# Mutating a nanobody against a bacterial DUF3791 protein

The target is a bacterial DUF3791 domain-containing protein, and the sequence used here may be just one domain of it. The binding site combines a helical surface rich in acidic side chains with a neighboring loop.

Target sequence: MRTNQEELEKFYIQSLDSDIINFLAEKQNMDTRLAMDIYYRSLLCKQVHNGENGIQYLDYKYLVEDLLENEEELFM

Starting nanobody (VHH) sequence: DVQLVESGGGLVQPGGSLRLSCAASGFTFSSYDMGWFRQAPGKEREFIGAIRSKSGSPYYAVSEKGRFTISRDNSKNTLYLQMNSLRPEDTAVYYCAAQEGGHLGVRPESYDYWGQGTLVTVSS

Predicted starting complex, target first:
Amino acid sequence: MRTNQEELEKFYIQSLDSDIINFLAEKQNMDTRLAMDIYYRSLLCKQVHNGENGIQYLDYKYLVEDLLENEEELFM
Amino acid sequence: DVQLVESGGGLVQPGGSLRLSCAASGFTFSSYDMGWFRQAPGKEREFIGAIRSKSGSPYYAVSEKGRFTISRDNSKNTLYLQMNSLRPEDTAVYYCAAQEGGHLGVRPESYDYWGQGTLVTVSS
Repeated sequence: MRTNQEELEKFYIQSLDSDIINFLAEKQNMDTRLAMDIYYRSLLCKQVHNGENGIQYLDYKYLVEDLLENEEELFM
Repeated sequence: DVQLVESGGGLVQPGGSLRLSCAASGFTFSSYDMGWFRQAPGKEREFIGAIRSKSGSPYYAVSEKGRFTISRDNSKNTLYLQMNSLRPEDTAVYYCAAQEGGHLGVRPESYDYWGQGTLVTVSS
């Protein structure tokens, strides 16, 4: 049953992905499919899924602000 | 020659307030994300929050309940931590830290430079 905690973490990350995508779409007034494409191509998504620097435990709104500030090229 | 110097720590009664300062030198302050950590006796260093260099926007640990406010003054090369409604469990050494490059960082390993810390004691 050691995988039970791993399954909970996967569910947490999937929920976090959804929150990021939905908030990004809302904040930028863009289609959700476009926001999803941008996020999955981002460095932020890789960092969240790899657990880099523990950022997966920050509120999703801070993560979206980071994406907008640091990866402006994804929106051009 | 990077130097971070915290000040403003001391003894305060429960419910009180303190404002900590971190004076920075030896690097381009406006280019660095700045963070606050604390370490209570017998515990690991704990992330409180940080403030982005580019936007000036703070972000906080999920466990933070909104009693602390981070700000910076780039003209004075100074980082601030306003602590309100202090409780005995806030007793710790408070550290400021700096990281170059504008990426989110909540772990001590993300930060390149550290201050020596300032002790905050919350006690009757």

Residues are numbered sequentially along each chain, not by an antibody scheme. At the start, the binder's CDR2 loop meets target Leu58, Tyr62 and Glu69, while its CDR3 loop reaches from target Asn53 and Gly54 across Leu58 to Asp66 and Asn70.

All structures and binding effects described here are computed, and none is measured in a laboratory. Each round adds mutations to the running best, initially the starting design, and is compared with it.

1. What do Arg52→Tyr in CDR2 and Leu104→Met in CDR3 do? They make a poorer predicted binder. In the running best, binder Arg52 hydrogen-bonds to the backbone of target Tyr62, and binder Leu104 rests against target Leu58 and Asp66. The mutations remove a positive charge near an acidic helix and reshape a hydrophobic contact. Either could hurt, but the mutant cannot be placed reliably on the target, so its contacts are unknown.

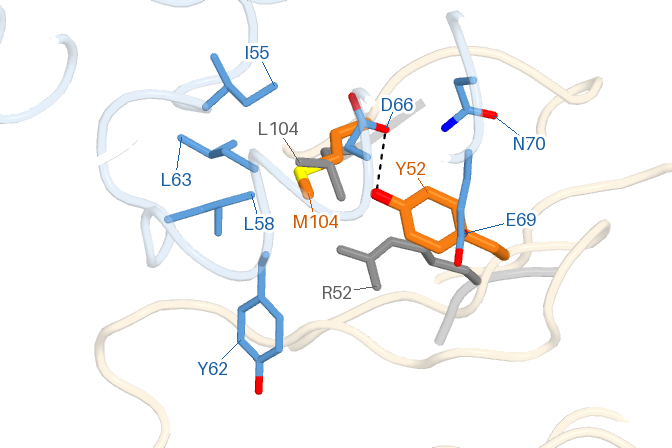
Leu104→Met and Arg52→Tyr near target Leu58, Tyr62, Asp66 and Glu69, with old side chains in gray, new ones in orange and target residues in blue. These views use one predicted model apiece and draw its polar contacts as dashes; the discussion ignores those that don't recur across predictions.

2. How about Arg52→Val and Pro58→Leu in CDR2, with Val106→Trp in CDR3? Predicted affinity decreases. Binder Pro58 only grazes target Tyr62, but binder Val106 sits against target Gly54 and Leu58 and shares a backbone hydrogen bond with target Asn53. Tryptophan may be too bulky there, and the charge at binder position 52 is gone again. Without a dependable model of the complex, both explanations are guesses.

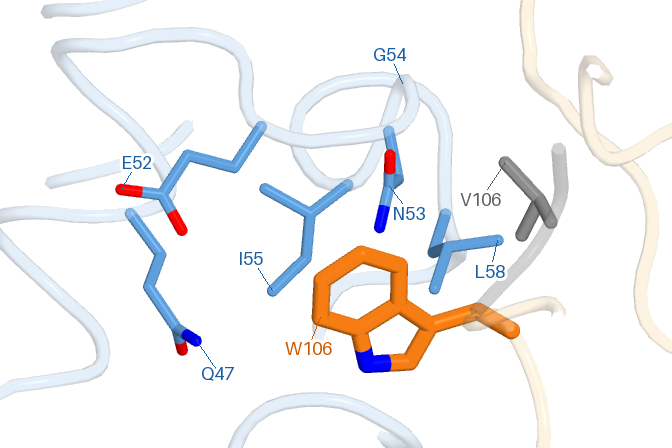
Val106→Trp beside target Asn53, Gly54, Ile55 and Leu58.

3. What follows from Ser55→Arg in CDR2 and Tyr111→Trp in CDR3? This design is expected to be a weaker binder, and its position on the target is uncertain. Binder Ser55 hydrogen-bonds to target Glu69 before the change, while binder Tyr111 has no steady contact. Arginine looks like a natural partner for glutamate, but it may not fit where a short serine does.

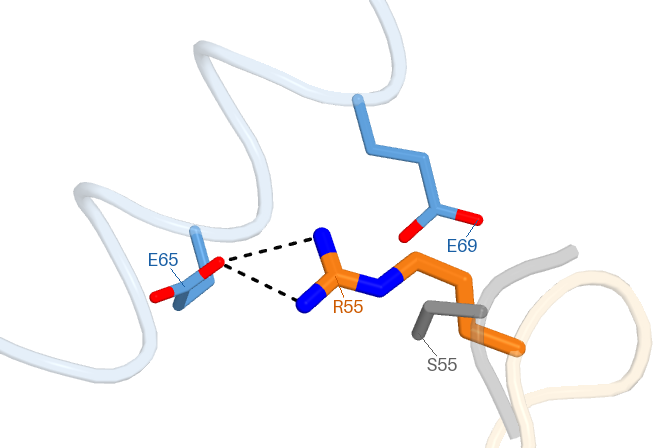
Ser55→Arg near target Glu65 and Glu69.

4. How do Lys54→Asn and Pro58→Trp, both in CDR2, fare? They come out behind in the prediction. Binder Lys54 lies against target Glu69 and hydrogen-bonds to its backbone. Asparagine is shorter and uncharged, and replacing proline may loosen the loop, though no trustworthy structure emerges to test either idea.

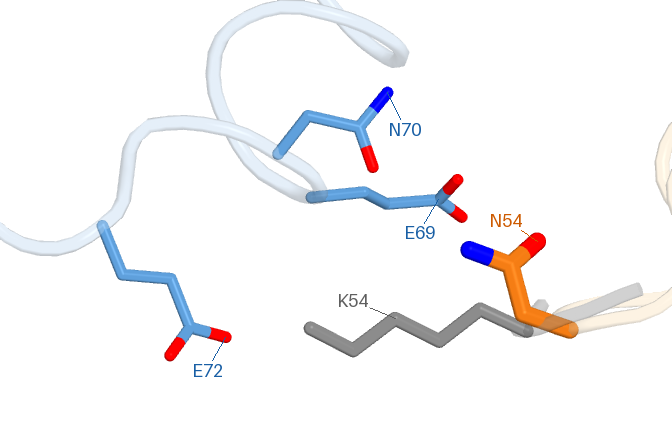
Lys54→Asn near target Glu69, Asn70 and Glu72.

5. What if CDR2 takes Arg52→Thr and Tyr59→Ile? The nanobody is predicted to bind more weakly, with no clear placement. The ring of binder Tyr59 lies against target Leu58 and Tyr62, and isoleucine may not cover the same surface. Threonine also lacks the reach and charge of the arginine it replaces.

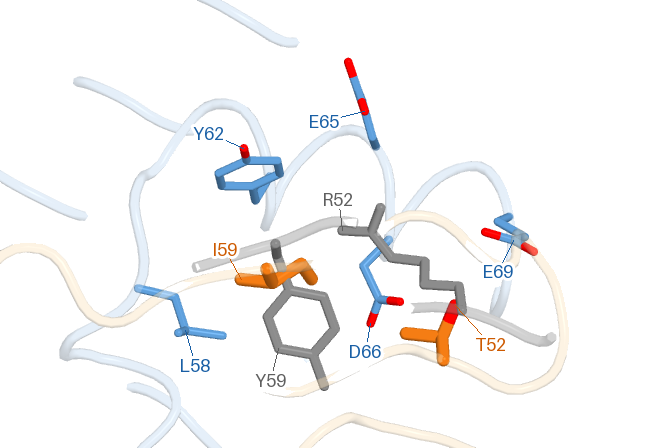
Arg52→Thr and Tyr59→Ile with target Leu58, Tyr62, Glu65, Asp66 and Glu69.

6. What happens with Lys54→Arg and Leu104→Gly? Predicted affinity decreases, and the bound arrangement is unresolved. Arginine preserves the charge near target Glu69, whereas glycine deletes the side chain that meets target Leu58 and Asp66. That deletion seems the likelier cause, but it is not tested alone.

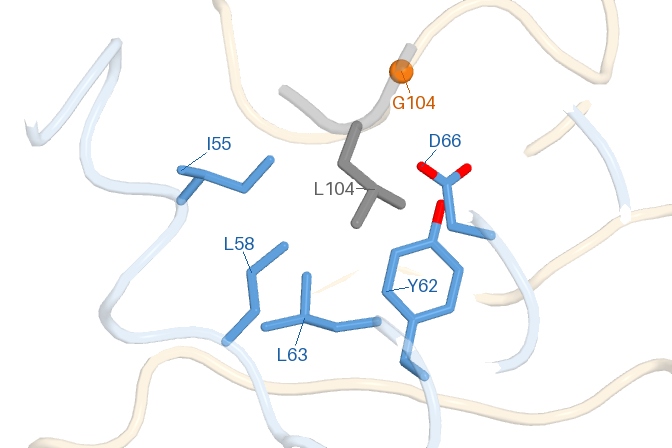
Leu104→Gly among target Ile55, Leu58, Tyr62, Leu63 and Asp66.

7. Where do Pro58→Glu and Val106→Thr leave the design? It is a poorer predicted binder, with no reliable contacts to inspect. Threonine keeps valine's shape but would put a hydroxyl by the hydrophobic Leu58 of the target. Glutamate adds negative charge near an already acidic site, which may also be unwelcome.

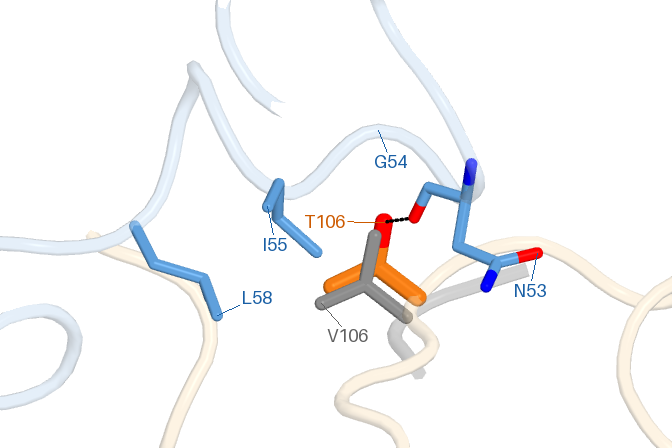
Val106→Thr next to target Asn53, Gly54, Ile55 and Leu58.

8. And Pro58→Asn with Leu104→Tyr? This pair comes out behind in the prediction, so the starting design remains the running best. Tyrosine may be too large for leucine's place between target Leu58 and Asp66, and losing proline could alter CDR2. The modelled complex is too uncertain to say more.

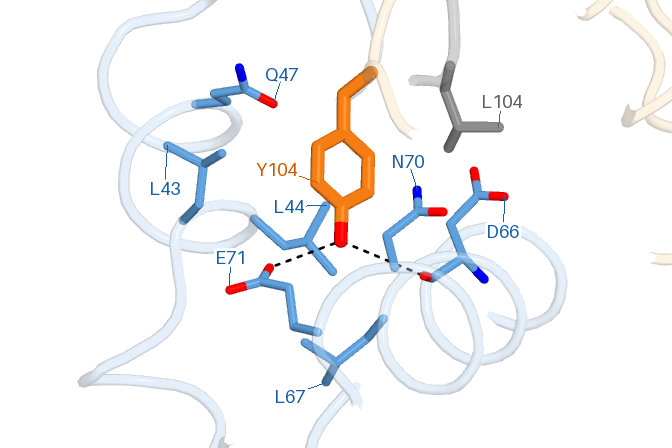
Leu104→Tyr with target Leu43, Leu44, Gln47, Asp66 and Asn70.

9. What comes of Ser31→Asp in CDR1, with Gly105→Ala and Arg107→Thr in CDR3? The design is predicted to bind far more tightly and becomes the running best. Binder Ala105 rests on target Asn53, which glycine only brushes. Binder Thr107 keeps arginine's contact with target Asn53 but not Gly54, and binder position 31 has no steady contact before or after. Elsewhere, binder Ser110 settles against target Asn53, and binder Arg52 trades its hydrogen bond to target Tyr62 for a salt bridge with Asp66. Small side chains may fit CDR3 more closely to the target loop, though no single mutation can take the credit.

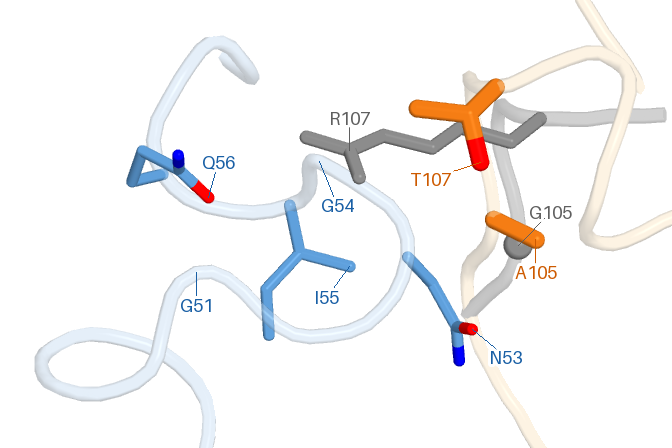
Arg107→Thr and Gly105→Ala around target Asn53, Gly54 and Ile55.

10. What do Gly101→Ser and Ala105→Gly do in CDR3? Predicted affinity decreases sharply, and the nanobody has no convincing placement. Reverting to glycine removes the methyl group that touches target Asn53. Binder Gly101 makes no lasting contact, but replacing it could restrict the shapes the loop can take.

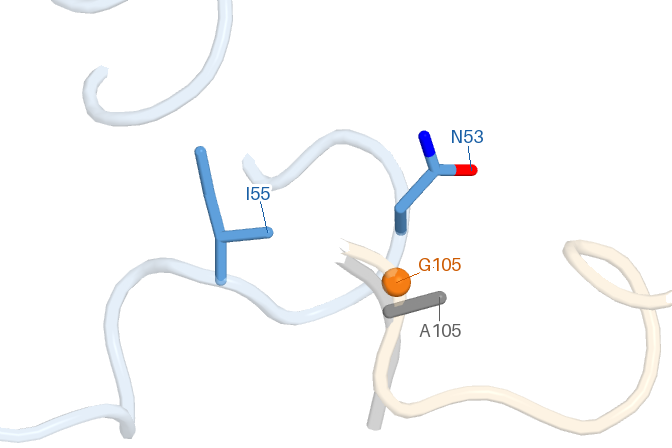
Ala105→Gly beside target Asn53 and Ile55.

11. How about Ser53→Trp in CDR2 and His103→Arg in CDR3? The result is a better predicted binder, and both mutations carry forward. Binder His103 only skims target Gln47 and Asn53. Its replacement lies along target Asp66, Asn70 and Glu71 and forms salt bridges with both acids, suggesting that a long, positive side chain suits this patch. Binder position 53 has no steady contact either way, though it could act indirectly. Binder Leu104 gains contact with target Tyr62, and the backbone of binder Ser55 bonds to target Glu69. Backbone hydrogen bonds from binder Gly102 and Leu104 to the target are lost.

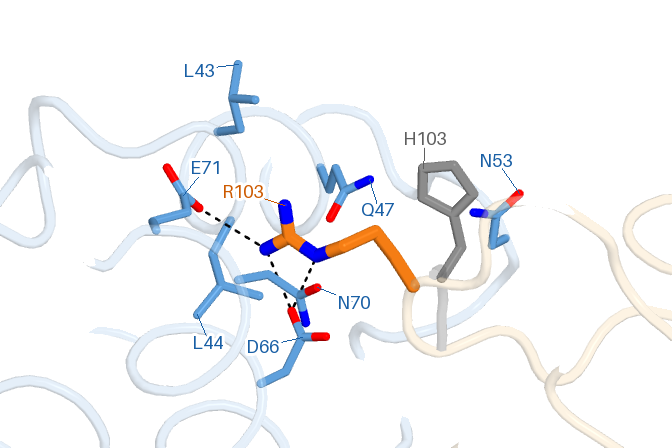
His103→Arg with target Gln47, Asn53, Asp66, Asn70 and Glu71.

12. What happens when Ala105→Gly is paired with Val106→Ile? The design is expected to be a weaker binder. Isoleucine keeps valine's contacts, but glycine hardly reaches target Asn53 and Ile55. Binder Arg103 also lets go of target Asp66 and Asn70, perhaps because CDR3 is more flexible. New contacts from binder Arg52 and Trp53 to the target helix apparently do not compensate.

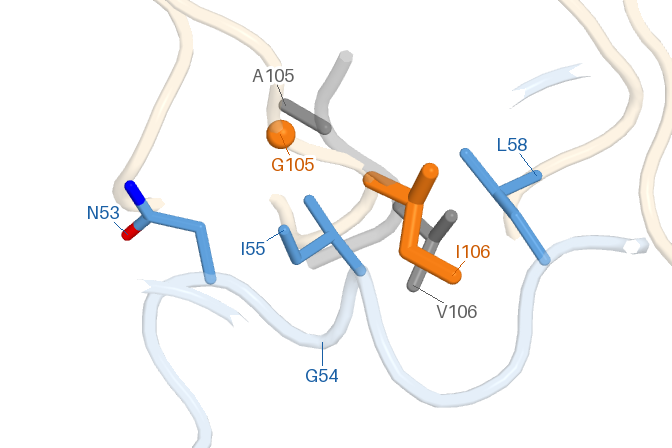
Val106→Ile and Ala105→Gly by target Asn53, Gly54, Ile55 and Leu58.

13. What if CDR3 takes Leu104→Ile, Ala105→Gly and Thr107→Arg? It comes out far behind in the prediction. Binder Leu104 nestles among target Leu58, Tyr62, Leu63 and Asp66, while isoleucine meets only Ile55 and Asp66, so the position of the side chain's branch may matter. Glycine again loosens the contact with target Asn53, and binder Arg103 again loses target Asp66 and Asn70. The gains, including binder Arg107 touching target Gly54 and binder Lys54 pairing with target Glu72, seem insufficient.

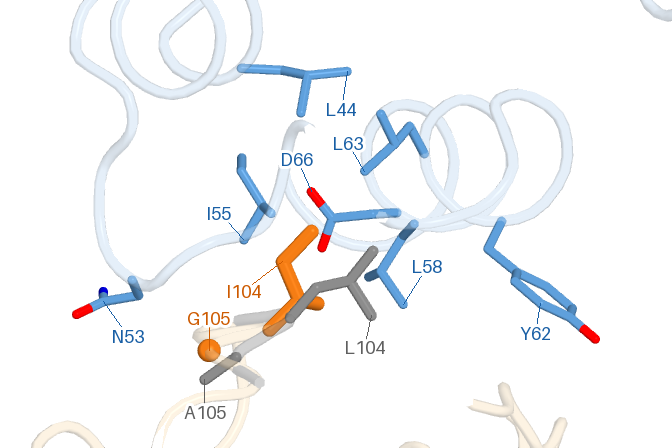
Leu104→Ile and Ala105→Gly among target Asn53, Ile55, Leu58, Tyr62, Leu63 and Asp66.

14. How do Arg52→Leu and Ser55→Tyr fare in CDR2? The nanobody is predicted to bind much more weakly. In the running best, binder Arg52 forms salt bridges with target Glu65 and Glu69 and hydrogen-bonds to the Tyr62 backbone. Leucine makes no steady contact. Binder Tyr55 leans on target Glu69 but loses serine's hydrogen bonds, and binder Arg103 sits less closely against target Glu71. Hydrophobic bulk looks like a poor substitute for polar partners along this helix.

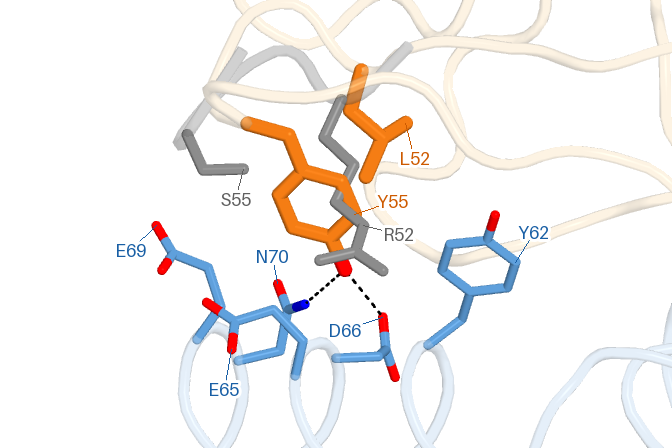
Ser55→Tyr and Arg52→Leu near target Tyr62, Glu65, Asp66 and Glu69.

15. What follows from Ser55→Asp in CDR2 and Ser110→Thr in CDR3? This is a far poorer predicted binder. Binder Asp55 loses touch with target Glu69, plausibly through charge repulsion. Binder Thr110 touches target Asn53 without serine's hydrogen bond. Other contacts shift too: the binder's framework Val62 moves from target Leu58 to Tyr57, binder Lys54 swaps close contact with target Glu69 for a salt bridge, and binder Arg103 eases away from target Glu71.

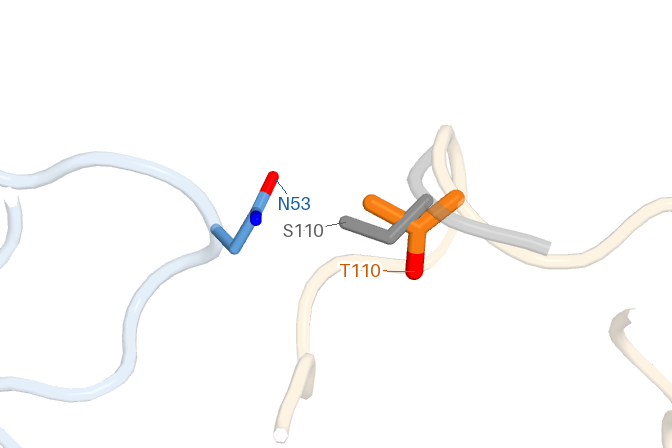
Ser110→Thr beside target Asn53.

16. Where do Asp33→Asn in CDR1 and Arg52→Lys in CDR2 leave the design? Predicted affinity increases, giving a new running best. Lysine keeps the salt bridges to target Glu65 and Glu69 but not the hydrogen bond to Tyr62. Binder Lys54 and Ser55 lose contacts with target Glu69, and binder position 33 has no steady contact before or after. The contacts therefore do not explain the gain. One possibility is that removing a negative charge eases the approach to an acidic target.

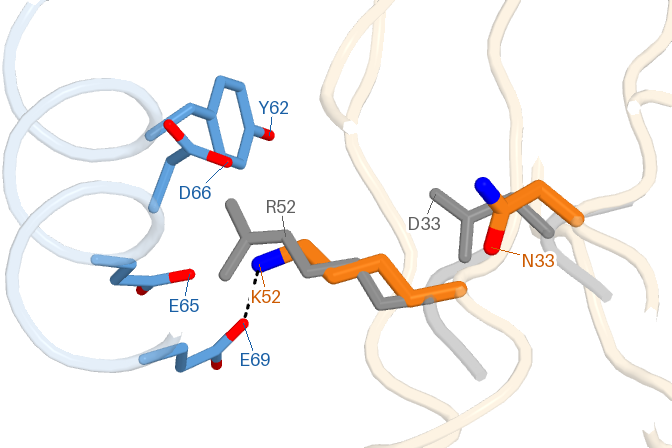
Arg52→Lys and Asp33→Asn with target Tyr62, Glu65, Asp66 and Glu69.

17. What do Tyr59→Gln in CDR2 and Ala105→Leu in CDR3 do? The mutant is expected to be a much weaker binder, and its placement is unreliable. Glutamine removes the ring that covers target Leu58 and Tyr62, while leucine may crowd target Asn53 where alanine fits. Either could account for the drop.

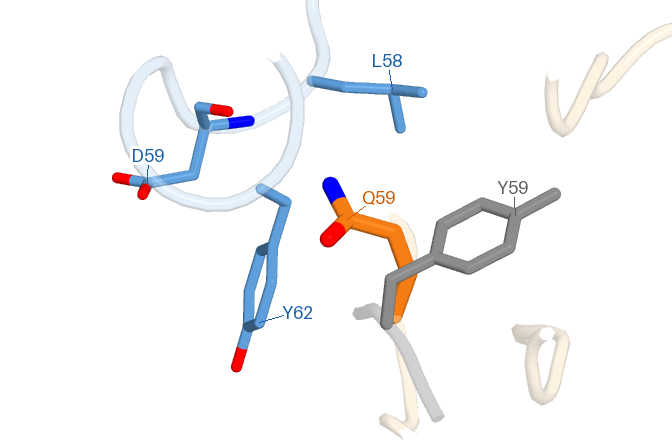
Tyr59→Gln near target Leu58, Asp59 and Tyr62.

The overall best is the design from round 16, which carries Ser31→Asp, Asp33→Asn, Arg52→Lys, Ser53→Trp, His103→Arg, Gly105→Ala and Arg107→Thr. It is predicted to bind far more tightly than the starting design, and its interface is modelled with confidence.

Final sequence: DVQLVESGGGLVQPGGSLRLSCAASGFTFSDYNMGWFRQAPGKEREFIGAIKWKSGSPYYAVSEKGRFTISRDNSKNTLYLQMNSLRPEDTAVYYCAAQEGGRLAVTPESYDYWGQGTLVTVSS

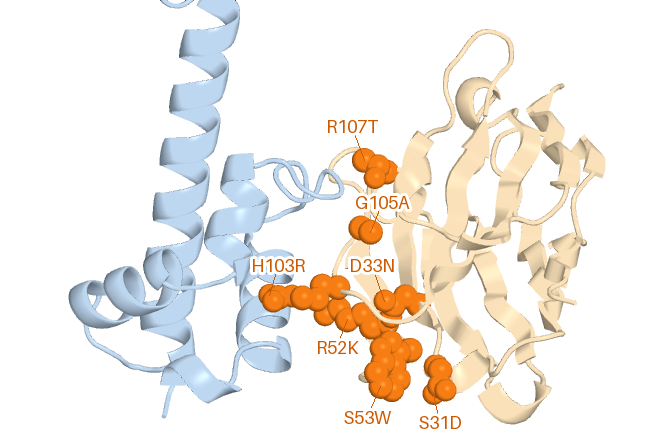
The whole final complex, with the target in pale blue, the binder in pale orange and side chains that differ from the start as orange spheres.

So what does this target want? Because mutations always arrive in groups, the lessons for single positions are inferences. Along the acidic surface, the predictions favor long, positive side chains: lysine or arginine at binder position 52 for target Glu65 and Glu69, and arginine at binder position 103 for target Asp66 and Glu71. They also favor hydrophobic cover for target Leu58, supplied by binder Tyr59, Val62, Leu104 and Val106, with the tyrosine and leucine reaching target Tyr62 as well. Around target Asn53, they favor compact binder residues: Ala105 and Thr107 for close contact, and Ser110 and the Val106 backbone for hydrogen bonds.

The predictions go against designs that neutralize binder position 52, replace Pro58, Tyr59, Leu104 or Val106, or put a bulky or acidic residue at 55. At binder position 105 they favor alanine, with glycine probably offering too little side chain and leucine too much.